An antibody against this site has to cover exposed aromatic side chains on a β-sheet while also pairing with a glutamate and a lysine that sit side by side in an adjoining loop. The target is the cold shock protein of Arthrobacter globiformis, and the binder is an antibody Fv. Every structure and effect described here is computed, not measured.

Target sequence: MAQGTVKWFNAEKGFGFITPDDSDGDVFVHYSEIQTGGFKTLDENARVQFEIGQGAKGPQATGVTLV

Starting Fv: VH: EVQLVQSGAEVKKPGSSVKVSCKASGYTSKDYEDSWVRQAPGQGLEWMGEIFAIVGFAYYAQKFQGRVTITADESTSTAYMELSSLRSEDTAVYYCARIIFLPTERLGYWGQGTLVTVSS VL: NFMLTQPHSVSESPGKTVTISCTRSSGSITDALVQWYQQRPGSAPTTVIYRDSNRASGVPDRFSGSIDSSSNSASLTISGLKTEDEADYYCQSLDSEIYAEVFGGGTKLTVL

A model of the two together, with the target as the first chain:
Amino acid sequence: MAQGTVKWFNAEKGFGFITPDDSDGDVFVHYSEIQTGGFKTLDENARVQFEIGQGAKGPQATGVTLV
Amino acid sequence: EVQLVQSGAEVKKPGSSVKVSCKASGYTSKDYEDSWVRQAPGQGLEWMGEIFAIVGFAYYAQKFQGRVTITADESTSTAYMELSSLRSEDTAVYYCARIIFLPTERLGYWGQGTLVTVSS
Amino acid sequence: NFMLTQPHSVSESPGKTVTISCTRSSGSITDALVQWYQQRPGSAPTTVIYRDSNRASGVPDRFSGSIDSSSNSASLTISGLKTEDEADYYCQSLDSEIYAEVFGGGTKLTVL
């Protein structure tokens, strides 16, 4: 279980990036992994909790919830 | 008032590389997408790839994976497309297309095109 | 993984209305937003419609975009047709499964 900050998210493209608190690089997030209910989007600088899994383009965030 | 200006036409030999630039004037934004689309003589539009400048994230059409690199310099509002291992089939006009993401709207622009001719 | 199919050409007289179709081959046309581009001979493309139905700045209101989920297609409609509308028209949509932009094959509009 990791925590981080939303760096950027584009709702029209359905993806973005999270900067983990304890990691060297940003982690990709697909909109389908967002568990905020309602419209699946993330605000810039939002605090999130997530797991790191494997996606088609390498590591990606899964089970993303607001902190 | 926003204009996208691309670098000039190029004549290249097979096996070489070309790097085309696309600079915006009249507006500066950190949150934009720059897409590269080419058009061979008498053909339709073919998407090559795109970059999101603010995060430096690029992705490419599978056909060009390994031969194309798209980069952006957000401080100068300039994007670059480099295509390597050129073949005669790569002869085309290369366009940049840019979307600037604003809170309430999207502003879309196309560059003038850059003719790249690949011949022996 | 999908294609966007457009008619190769359409023609119509000045003052009339033309509709250009853009049919998605698999998945739903509503899965992503559709854009339309105009390319006059010898010129770069310009955006006419974005996000299904929004006109780009400076585009006359006689241009409209629409979506028909039952036929799995998008349409560009040009009413009050003018000779200056003679151009190639392309639809475009995102394949979010593979992160690829897909263009239709283009439609040559002739105004007779």

Numbering runs sequentially along each chain and follows no antibody scheme. At the start, CDR-H2 lies across target Trp8, Phe15, Phe17 and Phe28. Heavy-chain Glu33 and Glu50 and light-chain Glu101 pair with target Lys13, while heavy-chain Arg106 and light-chain Arg51 pair with target Glu12. Each round mutates the incumbent, the best design so far, and is compared with it.

Round 1 makes heavy-chain p.Asp31Tyr in CDR-H1, where the aspartate hydrogen-bonds to target Trp8. The mutation is strongly disfavored by the calculation and is dropped. No reliable pose emerges, so contacts cannot explain the result, though a bulky ring may be hard to fit here.

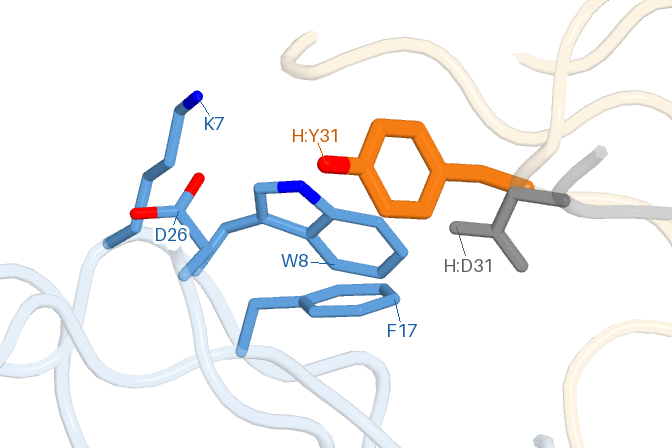
Heavy-chain p.Asp31Tyr near target Lys7, Trp8 and Phe17, with the old binder overlaid on the new pose; the old side chain is gray, the new one orange and the target's residues blue. The close-ups each come from a single predicted structure, whose polar contacts are dashed; only those that persist from model to model count as bonds in the text.

Round 2 tries light-chain p.Tyr99Trp in CDR-L3. The tyrosine rests against target Phe15, Phe28, His30 and Lys57 and hydrogen-bonds to His30. The predicted effect is neutral, and the incumbent stays. Tryptophan keeps these contacts except Phe15, while heavy-chain Asp31 loses its bond to target Trp8. The larger ring apparently offers no net advantage.

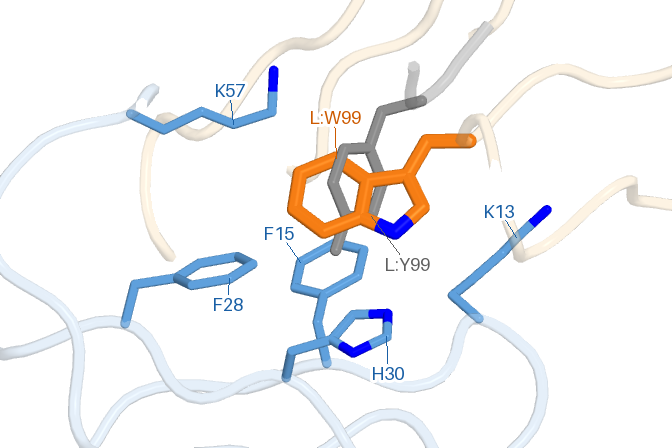
Light-chain p.Tyr99Trp with target Phe15, Phe28, His30 and Lys57.

In round 3, light-chain p.Leu94Asp replaces a CDR-L3 leucine that lies against target Lys13. The calculation finds little difference, so the mutation is not kept. Aspartate adds a salt bridge to that lysine, and light-chain Ser96 and Glu97 reach target Tyr31, but heavy-chain Asp31 and Ile54 lose their contacts with target Trp8. The gains and losses may cancel.

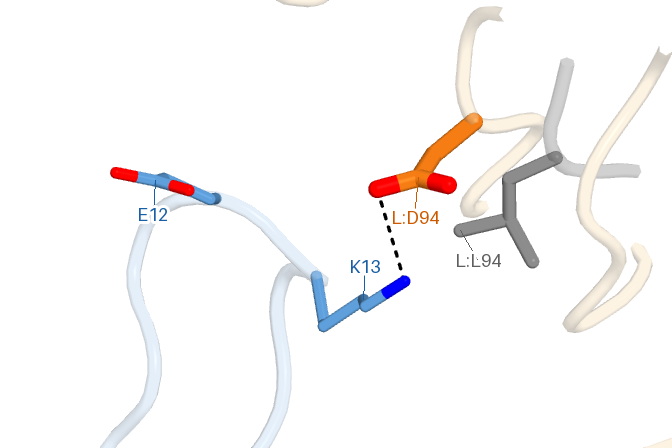
Light-chain p.Leu94Asp beside target Glu12 and Lys13.

Round 4 makes heavy-chain p.Val55Leu in CDR-H2, where valine touches target Lys7, Trp8 and Phe17. The variant is a poorer predicted binder, and valine remains. Its placement on the target is uncertain. Leucine branches farther from the backbone and may have a less suitable shape, but no contacts are available to support this.

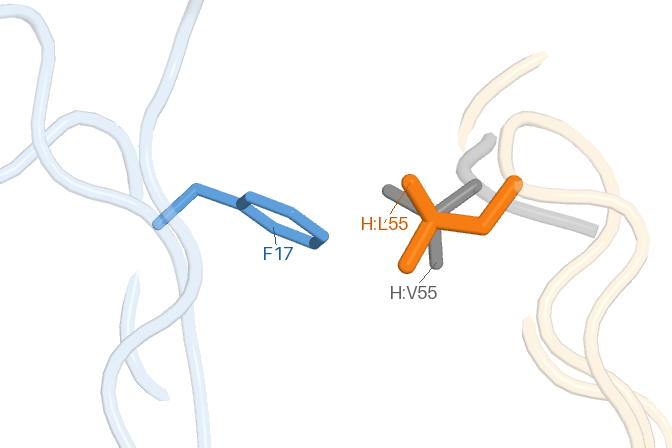
Heavy-chain p.Val55Leu near target Phe17, with the old binder overlaid on the new pose.

Round 5 tests heavy-chain p.Phe57Tyr, at a CDR-H2 ring that sits among target Phe15, Phe17, Phe28 and Lys57. The predicted effect is strongly negative, and the incumbent stands. The complex cannot be modelled with confidence. One possibility is that the added hydroxyl would be buried in the aromatic patch without a hydrogen-bond partner.

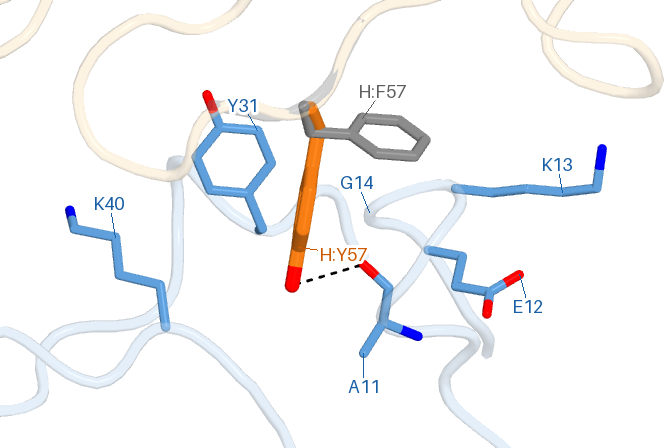
Heavy-chain p.Phe57Tyr with target Glu12, Lys13 and Tyr31, the old binder superposed on the new pose.

Round 6 makes heavy-chain p.Arg106Ala in CDR-H3, where arginine forms a salt bridge with target Glu12. This gives a much poorer predicted binder, which is set aside. There is no dependable pose to inspect, but alanine has neither the reach nor the charge to pair with the glutamate, which is a likely cause.

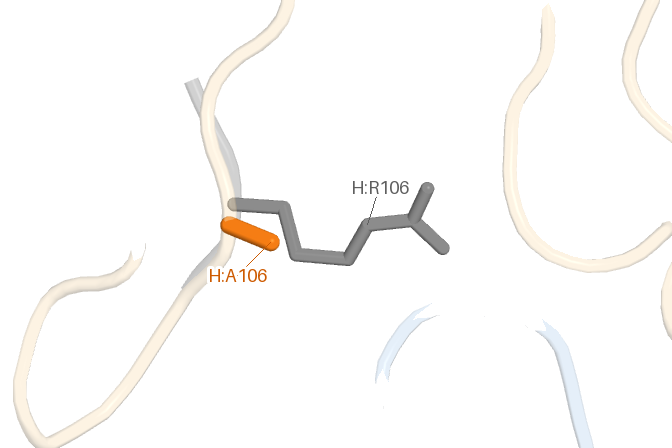
Heavy-chain p.Arg106Ala, with the old binder overlaid on the new pose and no target residue near enough to draw.

Round 7 combines light-chain p.Leu33Phe/p.Leu94Asp/p.Ser96Leu. Leu33 in CDR-L1 and Ser96 in CDR-L3 have no consistent contact with the target, while Leu94 touches target Lys13. The combination is favored by the calculation and becomes the incumbent. Phe33 now lies against target Glu12, and Asp94 forms a salt bridge with target Lys13. Leu96 contacts target Lys13 and Tyr31 and makes a backbone hydrogen bond with target His30. Since p.Leu94Asp alone is neutral, the added nonpolar coverage probably contributes, though no single mutation can be credited.

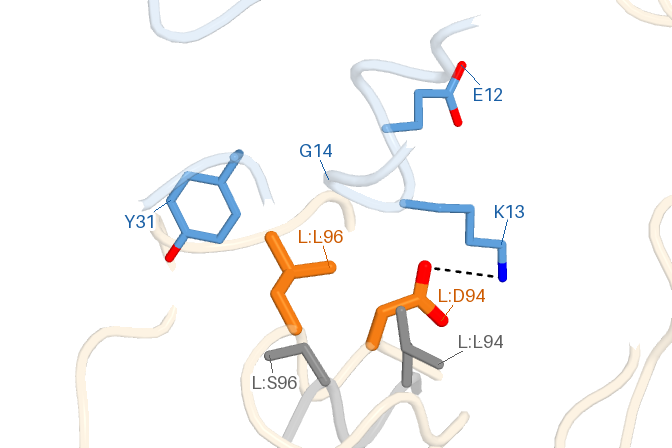
Light-chain p.Leu94Asp/p.Ser96Leu with target Glu12, Lys13, Gly14 and Tyr31.

In round 8, heavy-chain p.Phe52Val replaces a CDR-H2 ring that contacts target Trp8, Lys13 and Phe15. The calculation strongly disfavors it, so phenylalanine stays. The resulting pose is too uncertain to interpret, but valine is plausibly too short to span the gap between the target's aromatic rings and its lysine.

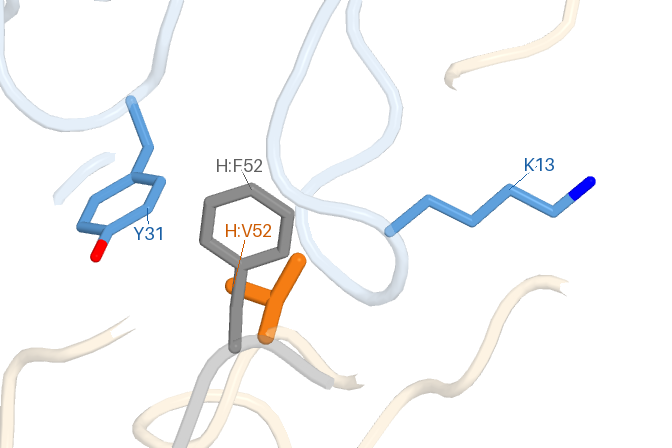
Heavy-chain p.Phe52Val with target Lys13 and Tyr31, the old binder superposed on the new pose.

Round 9 makes light-chain p.Tyr99Leu. In the incumbent, this tyrosine touches target Phe28, His30 and Lys57. The predicted effect is positive, and the mutation is carried forward. Leucine settles against target Phe15 and Phe28 instead. Taken with the neutral tryptophan on the earlier background, this suggests that a compact nonpolar fit to those rings matters more than size or aromaticity.

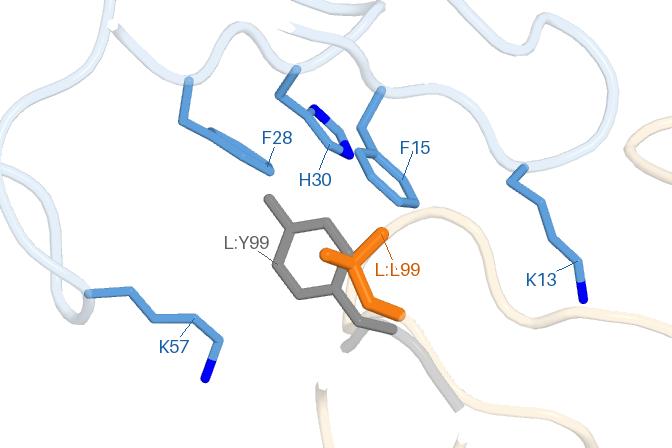
Light-chain p.Tyr99Leu with target Phe15, Phe28, His30 and Lys57.

Round 10 tries light-chain p.Glu97Asp, shortening a CDR-L3 side chain that hydrogen-bonds to target Tyr31. Predicted binding is essentially unchanged, and glutamate is retained. Aspartate makes the same bond, so either acid seems able to reach. Light-chain Ile98 and Leu99 gain contacts with target Lys57, and Leu99 also with target His30, to no evident benefit.

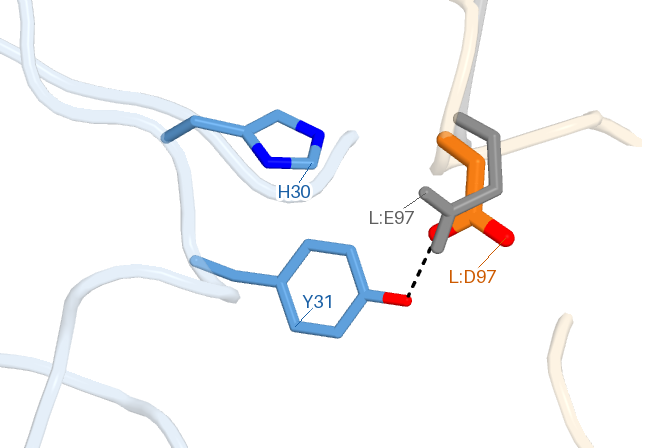
Light-chain p.Glu97Asp beside target His30 and Tyr31.

Round 11 joins heavy-chain p.Asp31Leu/p.Val55Phe with light-chain p.Asp94Pro. In the incumbent, Asp31 only grazes target Trp8, Val55 touches target Trp8 and Phe17, and Asp94 pairs with target Lys13. The calculation is indifferent to the set, and none of it is kept. Leu31 still just brushes the tryptophan, while Phe55 keeps valine's contacts and adds target Lys7. Pro94 gives up the salt bridge and scarcely reaches target Glu12. Elsewhere, heavy-chain Tyr59 gains a hydrogen bond to target Lys13 and heavy-chain Ile54 leaves target Trp8. Opposing effects may be hidden here, but the tolerated phenylalanine suggests that bulk alone does not explain round 4.

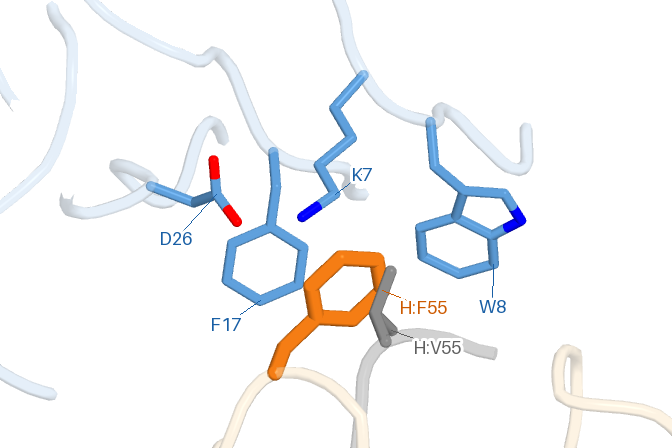
Heavy-chain p.Val55Phe with target Lys7, Trp8, Phe17 and Asp26.

Round 12 makes light-chain p.Ala56Pro, at a CDR-L2 position with no persistent target contact. The predicted effect is negligible, and alanine stays. Proline likewise stays off the target, which probably explains the result, although light-chain Leu99 loses its contact with target Phe15 in this model.

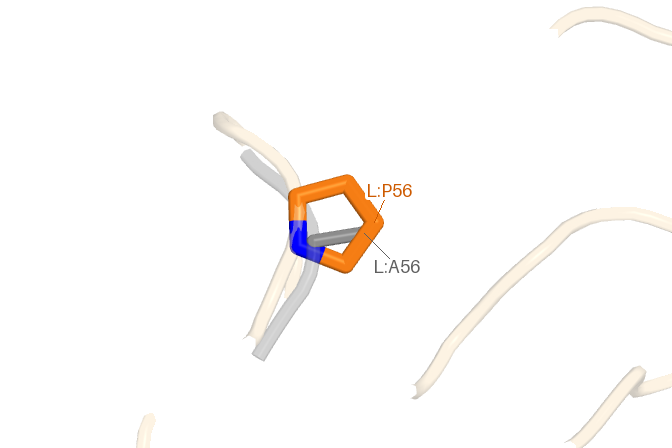
Light-chain p.Ala56Pro, with no target residue near enough to draw.

In round 13, heavy-chain p.Ile54Val trims a CDR-H2 side chain that leans on target Trp8. The variant is a better predicted binder and becomes the incumbent. Valine still touches the tryptophan, while heavy-chain Lys30 gains a salt bridge to target Glu44 and heavy-chain Asp31 a hydrogen bond to target Asn10. The smaller side chain may let neighboring CDR-H1 settle closer to the target.

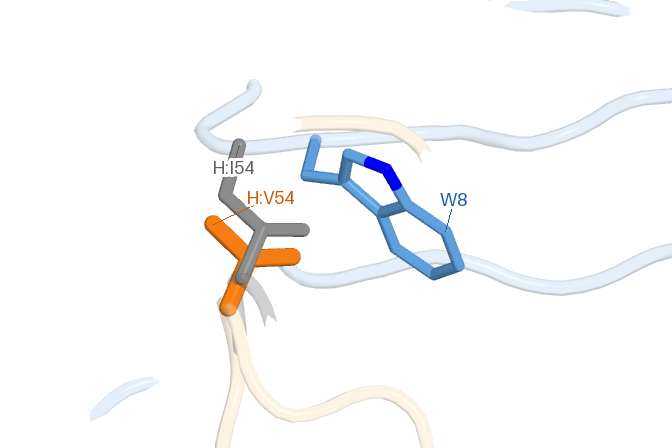
Heavy-chain p.Ile54Val beside target Trp8.

Round 14 combines heavy-chain p.Phe52Ile/p.Phe101Gln with light-chain p.Leu96Tyr. Phe52 contacts target Trp8, Lys13 and Phe15; Phe101 in CDR-H3 covers target Asn10, Glu12 and Lys13; and Leu96 lies against target Lys13 and Tyr31. The predicted effect is strongly negative, and the incumbent is retained. Ile52 keeps the same partners and Tyr96 spreads along the target loop from Ala11 to Gly14, but Gln101 makes no lasting contact. Heavy-chain Lys30 loses its salt bridge, and heavy-chain Asp31 loses its hydrogen bonds and approaches the like charge of target Glu44. Losing the CDR-H3 ring and disturbing CDR-H1 may outweigh the gains, although the mutations cannot be judged separately.

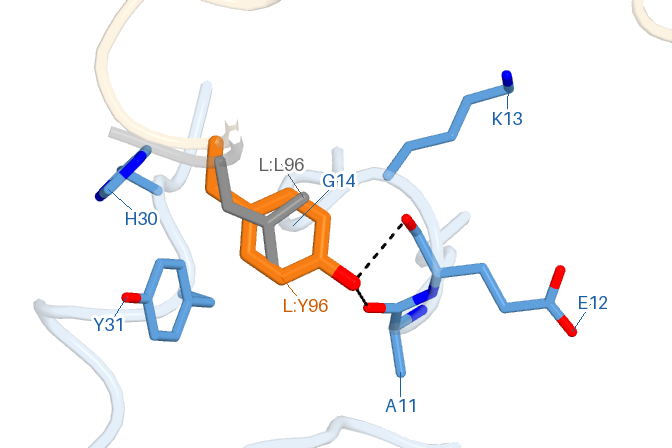
Light-chain p.Leu96Tyr with target Ala11, Glu12, Lys13, Gly14, His30 and Tyr31.

The best design overall is the incumbent from round 13, a far better predicted binder than the start, with a confidently modelled interface. It carries heavy-chain p.Ile54Val and light-chain p.Leu33Phe/p.Leu94Asp/p.Ser96Leu/p.Tyr99Leu.

Final Fv: VH: EVQLVQSGAEVKKPGSSVKVSCKASGYTSKDYEDSWVRQAPGQGLEWMGEIFAVVGFAYYAQKFQGRVTITADESTSTAYMELSSLRSEDTAVYYCARIIFLPTERLGYWGQGTLVTVSS VL: NFMLTQPHSVSESPGKTVTISCTRSSGSITDAFVQWYQQRPGSAPTTVIYRDSNRASGVPDRFSGSIDSSSNSASLTISGLKTEDEADYYCQSDDLEILAEVFGGGTKLTVL

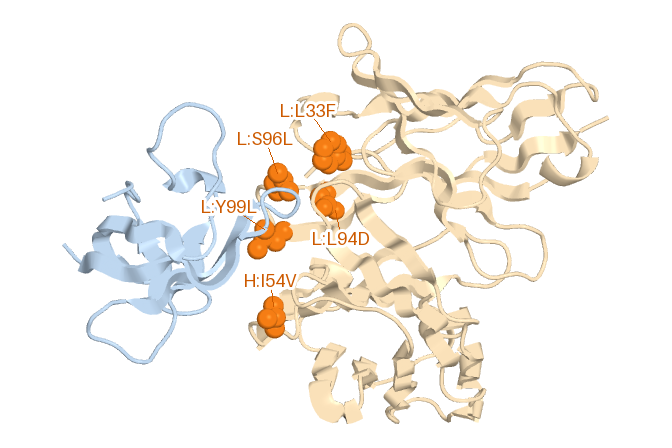
The whole final complex, with the target pale blue, the binder pale orange and the side chains that differ from the start as orange spheres.

Over the target's aromatic sheet, the predictions favor closely fitted nonpolar side chains: phenylalanine at heavy-chain 52 and 57, valine at heavy-chain 54 and 55, and leucine at light-chain 99. At the charged loop they favor opposite charges, with heavy-chain Arg106 meeting target Glu12. Light-chain Arg51 shares that glutamate, and heavy-chain Glu33 and Glu50 and light-chain Glu101 surround target Lys13, though these positions are untested. Light-chain Phe33, Asp94 and Leu96 are favored as a group around the same loop, with the acid apparently optional. Heavy-chain Phe101 covers the loop too and seems worth keeping, and either acid at light-chain 97 serves target Tyr31.

The predictions argue against tyrosine at heavy-chain 31 or 57, leucine at heavy-chain 55, shrinking heavy-chain Phe52 to valine, and removing the heavy-chain Arg106 side chain. Extra contacts do not reliably improve predicted binding, and the favored design keeps the aromatic sheet covered and both loop charges paired.